Designing a minibinder for a halobacterial winged helix-turn-helix domain

The binder covers a surface where leucine and valine side chains lie on the target's strands, bordered by polar loops and charged helical residues. The target is a winged helix-turn-helix DNA-binding protein from Halobacteria, or one domain of it.

Target sequence: MRHSGTWMTVWDDRILEYIREKEGAAVGEISDSEGVRVSQPTVSRRCQKLAEHGLLTPLGNGVYVITDEGIAYLDEEYDAEAGAYMNAGEQNGPTASGQEKTNG

Starting design, a helical minibinder of 89 residues: SDEEEKQRIVDFLESLSDEQLQAFIEILKEARRKGIFKDLRYVIQILELAHAQPRKERGLFFEEIAKQFVKLFKKNPKLREFLEKIMSQ

All structures and outcomes here are computed, and none has been confirmed by experiment. Each step edits the running best, initially the starting design, and is compared with it. Edits carry forward only where stated.

Problem: What does F61->W, in the binder's fourth helix, do?

Solution: Predicted binding is far weaker. F61 rests against target L59 and V63, whereas the tryptophan variant has no reliable placement. The double ring may be too bulky for this hydrophobic patch.

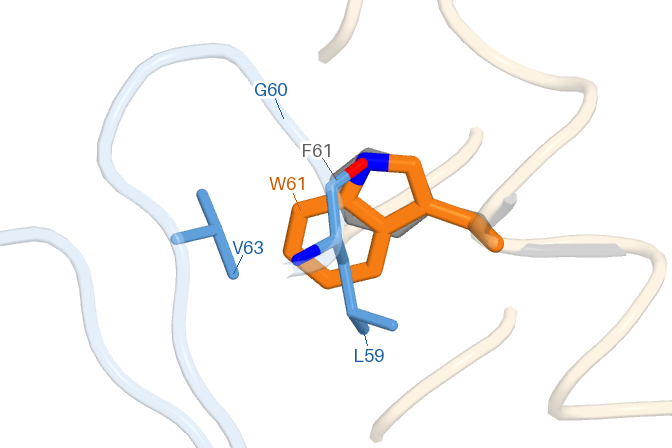
F61->W is laid onto the earlier pose near target L59, G60 and V63, with the old side chain gray, the new one orange and target residues blue. The close-ups each come from a single predicted structure, whose polar contacts are dashed; the discussion ignores those that don't recur across predictions.

Problem: How does Q45->A + I46->L + L60->K, spanning the third and fourth helices, fare?

Solution: It is predicted to be very harmful, leaving the pose uncertain. Q45 normally hydrogen-bonds to the backbone of target K22, I46 grazes the target, and L60 lies against target L59. Losing polar or hydrophobic contact could be responsible, but the edits cannot be separated.

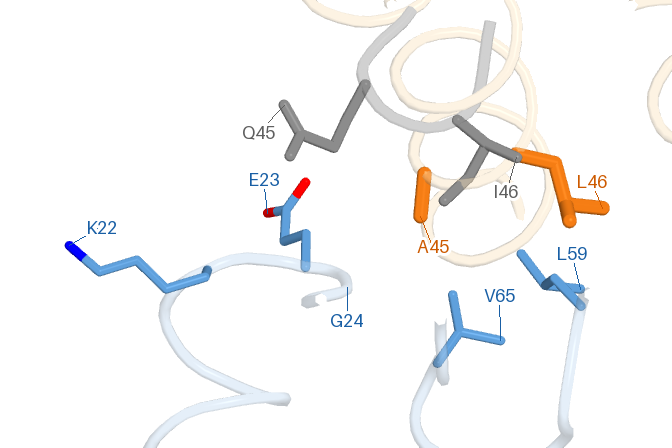
Q45->A and I46->L appear with target K22, E23, G24, L59 and V65.

Problem: What follows from K71->N in the fourth helix?

Solution: The variant is predicted to bind far more weakly and cannot be placed with confidence. K71 forms a salt bridge with target D68, which the shorter, neutral asparagine presumably cannot replace.

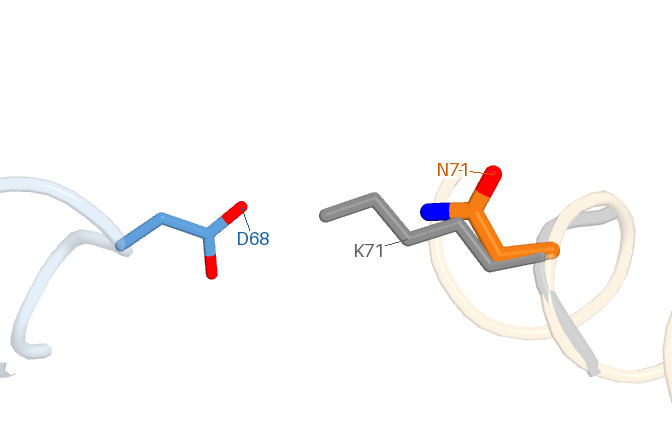
K71->N is overlaid on the earlier pose beside target D68.

Problem: How does the fourth helix take L60->Y?

Solution: Predicted binding is weaker, with no dependable pose. Leucine meets target L59, and a rigid ring with a polar tip may fit that aliphatic neighbor less well.

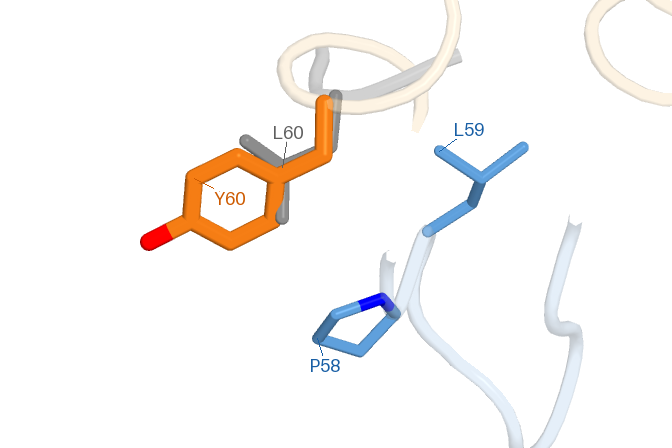
L60->Y is shown with target P58 and L59.

Problem: What about A50->I + F61->V + I86->K, in the third, fourth and fifth helices?

Solution: This step is predicted to destabilize the complex greatly, and its geometry is unresolved. Of the original residues, only F61 steadily touches the target. Valine may fall short of target L59 and V63, though the other edits could disturb the binder's own fold.

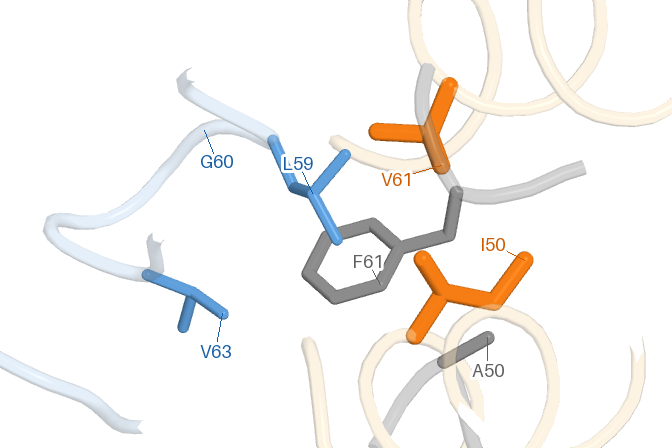
F61->V and A50->I appear with target L59, G60 and V63.

Problem: What comes of Q53->T + L60->V + F61->S, in the fourth helix and the loop before it?

Solution: Predicted binding is much weaker, and no clear pose emerges. In the running best, Q53 hydrogen-bonds to target N61, while L60 and F61 cover target L59. Every replacement is smaller, so lost reach is a plausible shared cause.

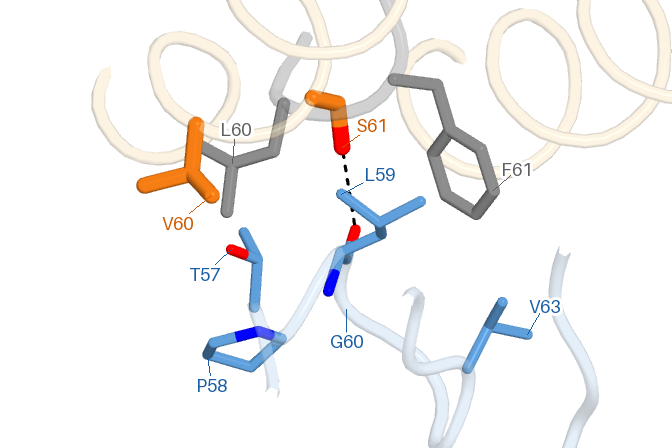
F61->S and L60->V are drawn with target T57, P58, L59, G60 and V63.

Problem: What is the effect of R41->Y in the third helix?

Solution: It is predicted to be very harmful. R41 leans on target E23 and forms a salt bridge with it. The variant's contacts are uncertain, but tyrosine's lack of positive charge is a likely factor.

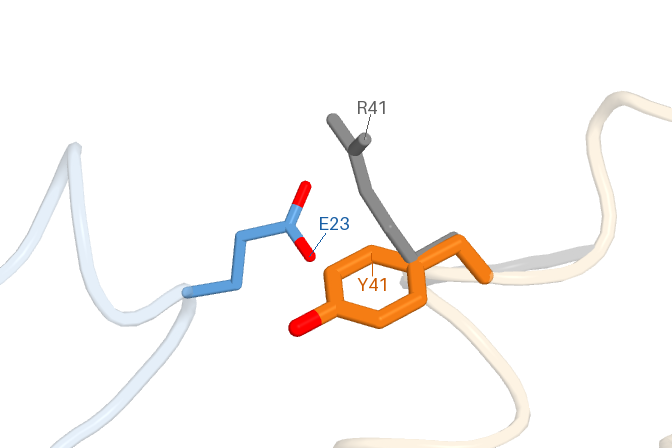
R41->Y is laid onto the earlier pose beside target E23.

Problem: What is the effect of Q45->R, a turn further along?

Solution: Predicted binding is stronger, and this variant becomes the running best. Arginine keeps glutamine's contact with target E23 and its hydrogen bond to the backbone of target K22, and also bonds to the backbone of target G24. Its long side chain, rich in hydrogen-bond donors, seems well matched to this loop.

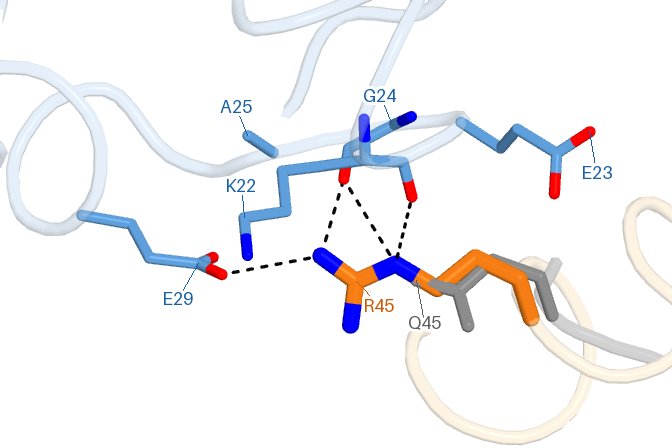
Q45->R appears with target K22, E23, G24, A25 and E29.

Problem: How does R45->L at the same position compare?

Solution: The design is predicted to bind far more weakly, with no trustworthy placement. A leucine side chain cannot hydrogen-bond to the backbone of target K22 or G24, which probably explains the loss.

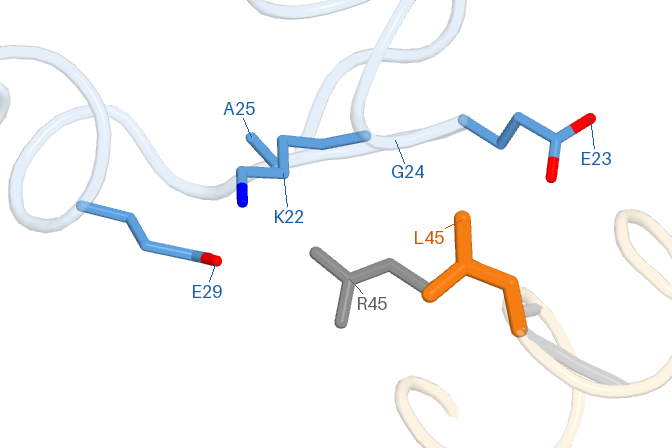
R45->L is overlaid on the earlier pose near target K22, E23 and G24.

Problem: What does R41->N + Y42->L + L60->F do across the third and fourth helices?

Solution: It is predicted to destabilize the complex greatly. N41 loses the salt bridge and only brushes target E23. L42 still touches E23 and hydrogen-bonds to it through its own backbone, but gives up tyrosine's contact with target V65, which binder I46 now meets. F60 stays against target L59. The lost charge pair may outweigh the gains, although no edit is isolated.

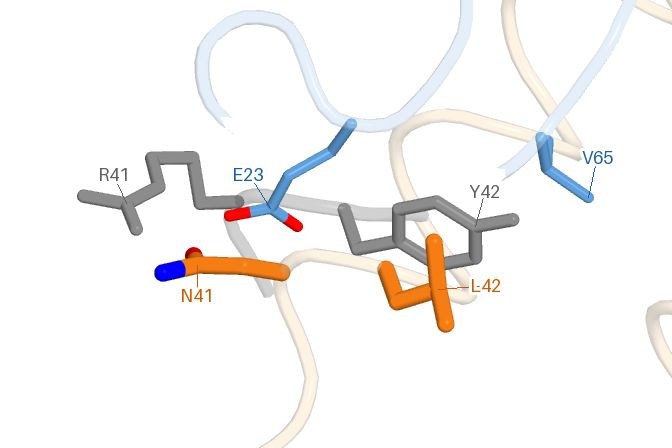
Y42->L and R41->N are shown with target E23 and V65.

Problem: How does E64->I, in the fourth helix, fare?

Solution: Predicted binding is far weaker, and the pose becomes doubtful. E64 lies against target L59 and V65, hydrophobic neighbors that might be expected to welcome isoleucine. The contacts do not explain this result.

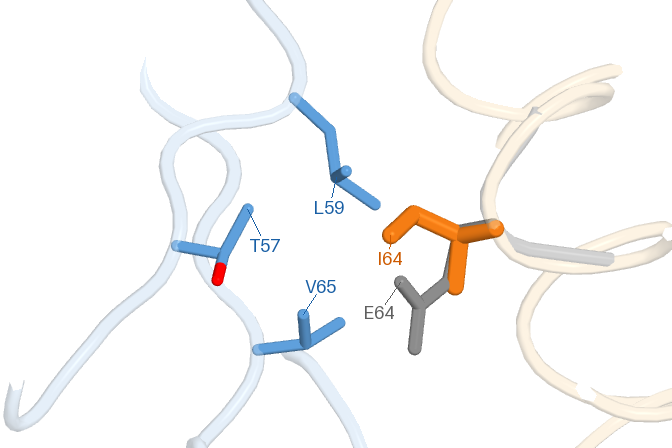
E64->I is laid onto the earlier pose near target T57, L59 and V65.

Problem: What happens with R41->K in the third helix?

Solution: The edit is predicted to be harmless, but brings no clear gain and is not kept. Lysine rests on target E23 and preserves arginine's salt bridge, suggesting that either positive side chain serves.

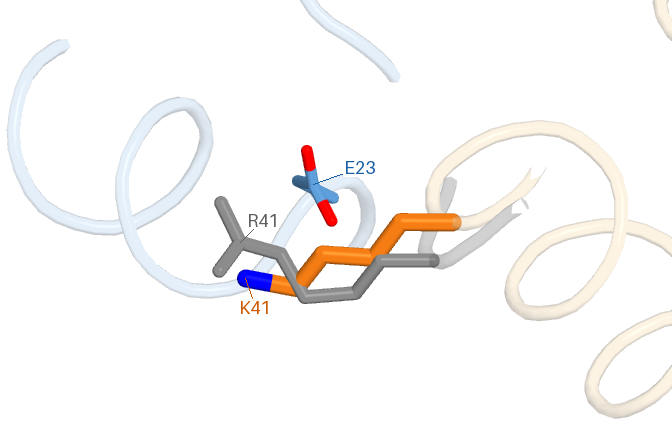
R41->K is drawn beside target E23.

Problem: What does Q53->R do in the loop after the third helix?

Solution: The variant is predicted to bind more weakly. Arginine still touches target N61 but loses glutamine's hydrogen bond to it. A neutral amide probably offers better geometry for this partner.

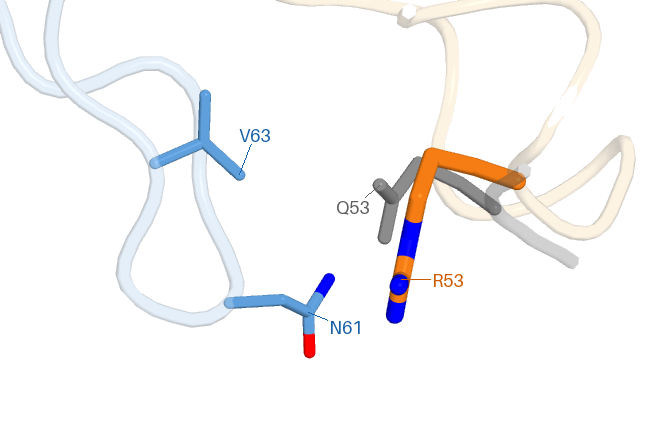
Q53->R appears with target N61 and V63.

Problem: What results from R41->D + H51->I + L60->E, in the third and fourth helices?

Solution: The combination is predicted to be very harmful, with no settled pose. Aspartate may repel target E23, the salt-bridge partner of R41, and glutamate would put charge where L60 meets target L59. H51 has no consistent target contact. Each edit's share is unknown.

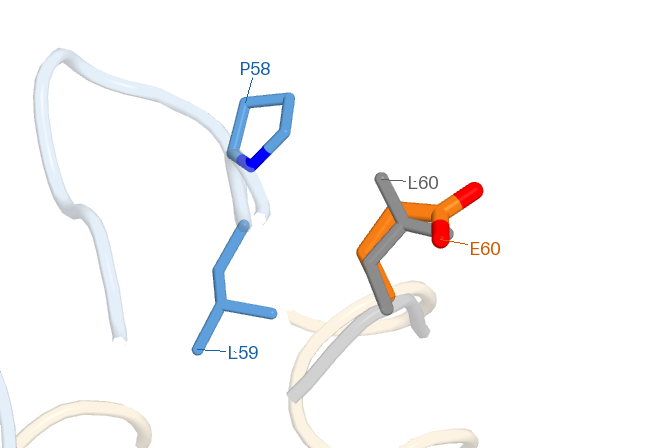
L60->E is shown with target P58 and L59.

Problem: What does E57->D do in the loop before the fourth helix?

Solution: It is predicted to stabilize the complex and joins R45 in the running best. Aspartate retains the hydrogen bond to target N61 and now also nestles against that residue. The shorter side chain may allow a closer fit.

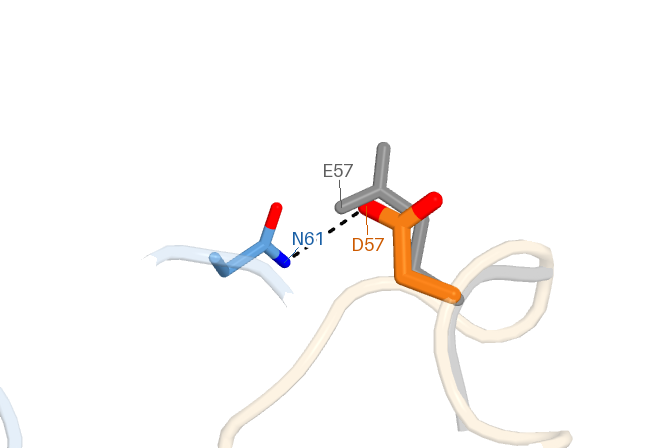
E57->D is drawn beside target N61.

Problem: How does R45->K + F61->L + E64->D, in the third and fourth helices, compare?

Solution: Predicted binding is much weaker, and the placement is unreliable. Beforehand, R45 bonds to the target loop's backbone, F61 covers target L59 and V63, and E64 only skims target L59 and V65. Each edit preserves charge or hydrophobicity, so shape or reach probably matters at one or more of these positions.

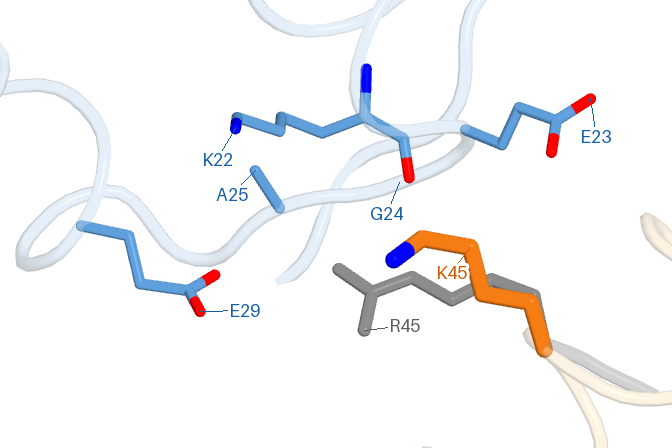
R45->K is overlaid on the earlier pose near target K22, E23, G24 and E29.

Problem: What about R45->Y in the third helix?

Solution: It is predicted to destabilize the complex severely, leaving the new contacts unknown. Tyrosine can donate a hydrogen bond, but its stiff, neutral ring probably cannot copy arginine's hold on the backbone of target K22 and G24.

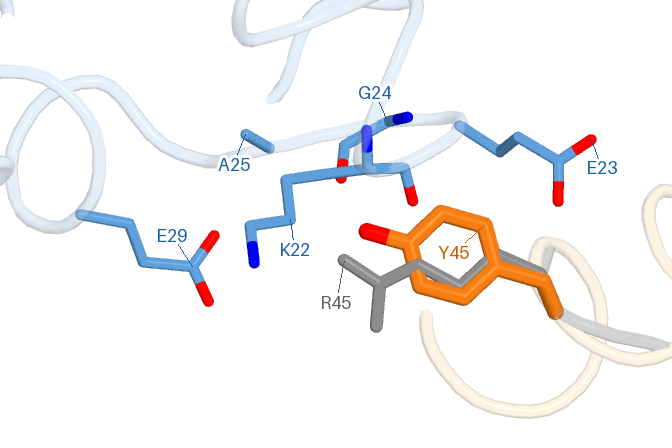
R45->Y is laid onto the earlier pose near target K22, E23 and G24.

Problem: What comes of Q7->K + R41->K + Y42->R, in the first and third helices?

Solution: The variant is predicted to bind more tightly and becomes the running best. K41 trades the salt bridge with target E23 for packing against it and a hydrogen bond to the backbone of target E21. R42 takes up that salt bridge and bonds to the backbone of target I66, while losing tyrosine's contact with target V65. Binder I46 now meets V65, and R45 gains a salt bridge with target E29. Position 7 has no steady target contact before or after. Since R41->K alone changes little, R42 may drive the gain, but it is never tested alone.

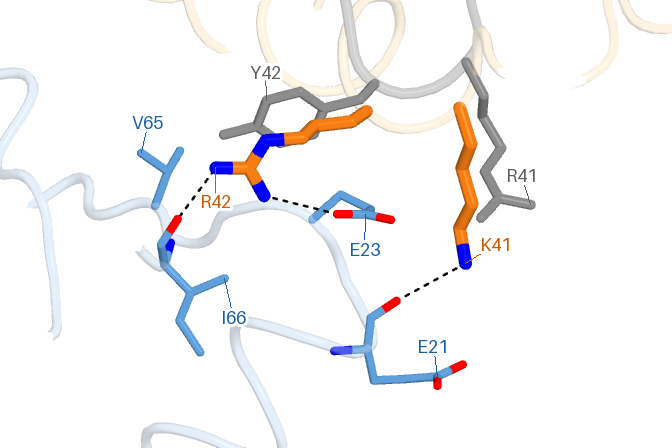
Y42->R and R41->K appear with target E21, E23, V65 and I66.

Problem: How does the fourth helix take F61->Y?

Solution: Predicted binding is about the same, so F61 stays. Tyrosine keeps the packing against target L59 and V63 and adds a hydrogen bond to the backbone of target G60. That bond may merely repay the cost of removing water from the hydroxyl.

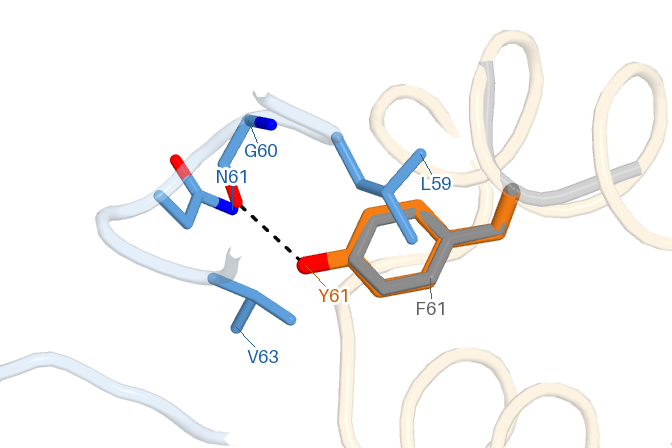
F61->Y is shown with target L59, G60, N61 and V63.

The best design overall carries Q7->K + R41->K + Y42->R + Q45->R + E57->D. It is predicted to bind far more tightly than the start, through a confidently modelled interface.

Final sequence: SDEEEKKRIVDFLESLSDEQLQAFIEILKEARRKGIFKDLKRVIRILELAHAQPRKDRGLFFEEIAKQFVKLFKKNPKLREFLEKIMSQ

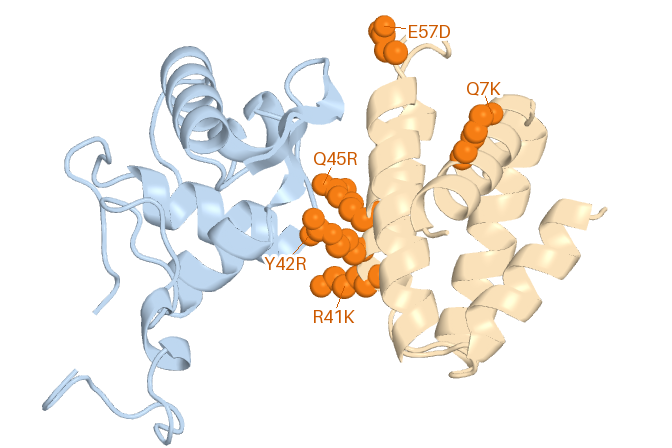
The whole final complex shows the target in pale blue and the binder in pale orange, with side chains that differ from the start as orange spheres.

Against this target, the predictions favor a positive third helix facing the acidic region around target E23 and E29. That means arginine at binder position 45, lysine or arginine at 41 and, in the combination tested, arginine at 42. These long side chains can pair with acids and hydrogen-bond to exposed backbone. Beside them, binder I46 and L49 rest on target V65 and G24, respectively.

Over the strand patch of target L59, V63 and V65, the predictions favor leucine at binder position 60, phenylalanine or tyrosine at 61, and glutamate at 64. At the edges, they favor binder Q53 and D57 as hydrogen-bond partners for target N61, and binder K71 opposite target D68. They argue against tyrosine at 41 or 60, leucine or tyrosine at 45, arginine at 53, tryptophan at 61, isoleucine at 64 and asparagine at 71, and against shortening several interface side chains at once.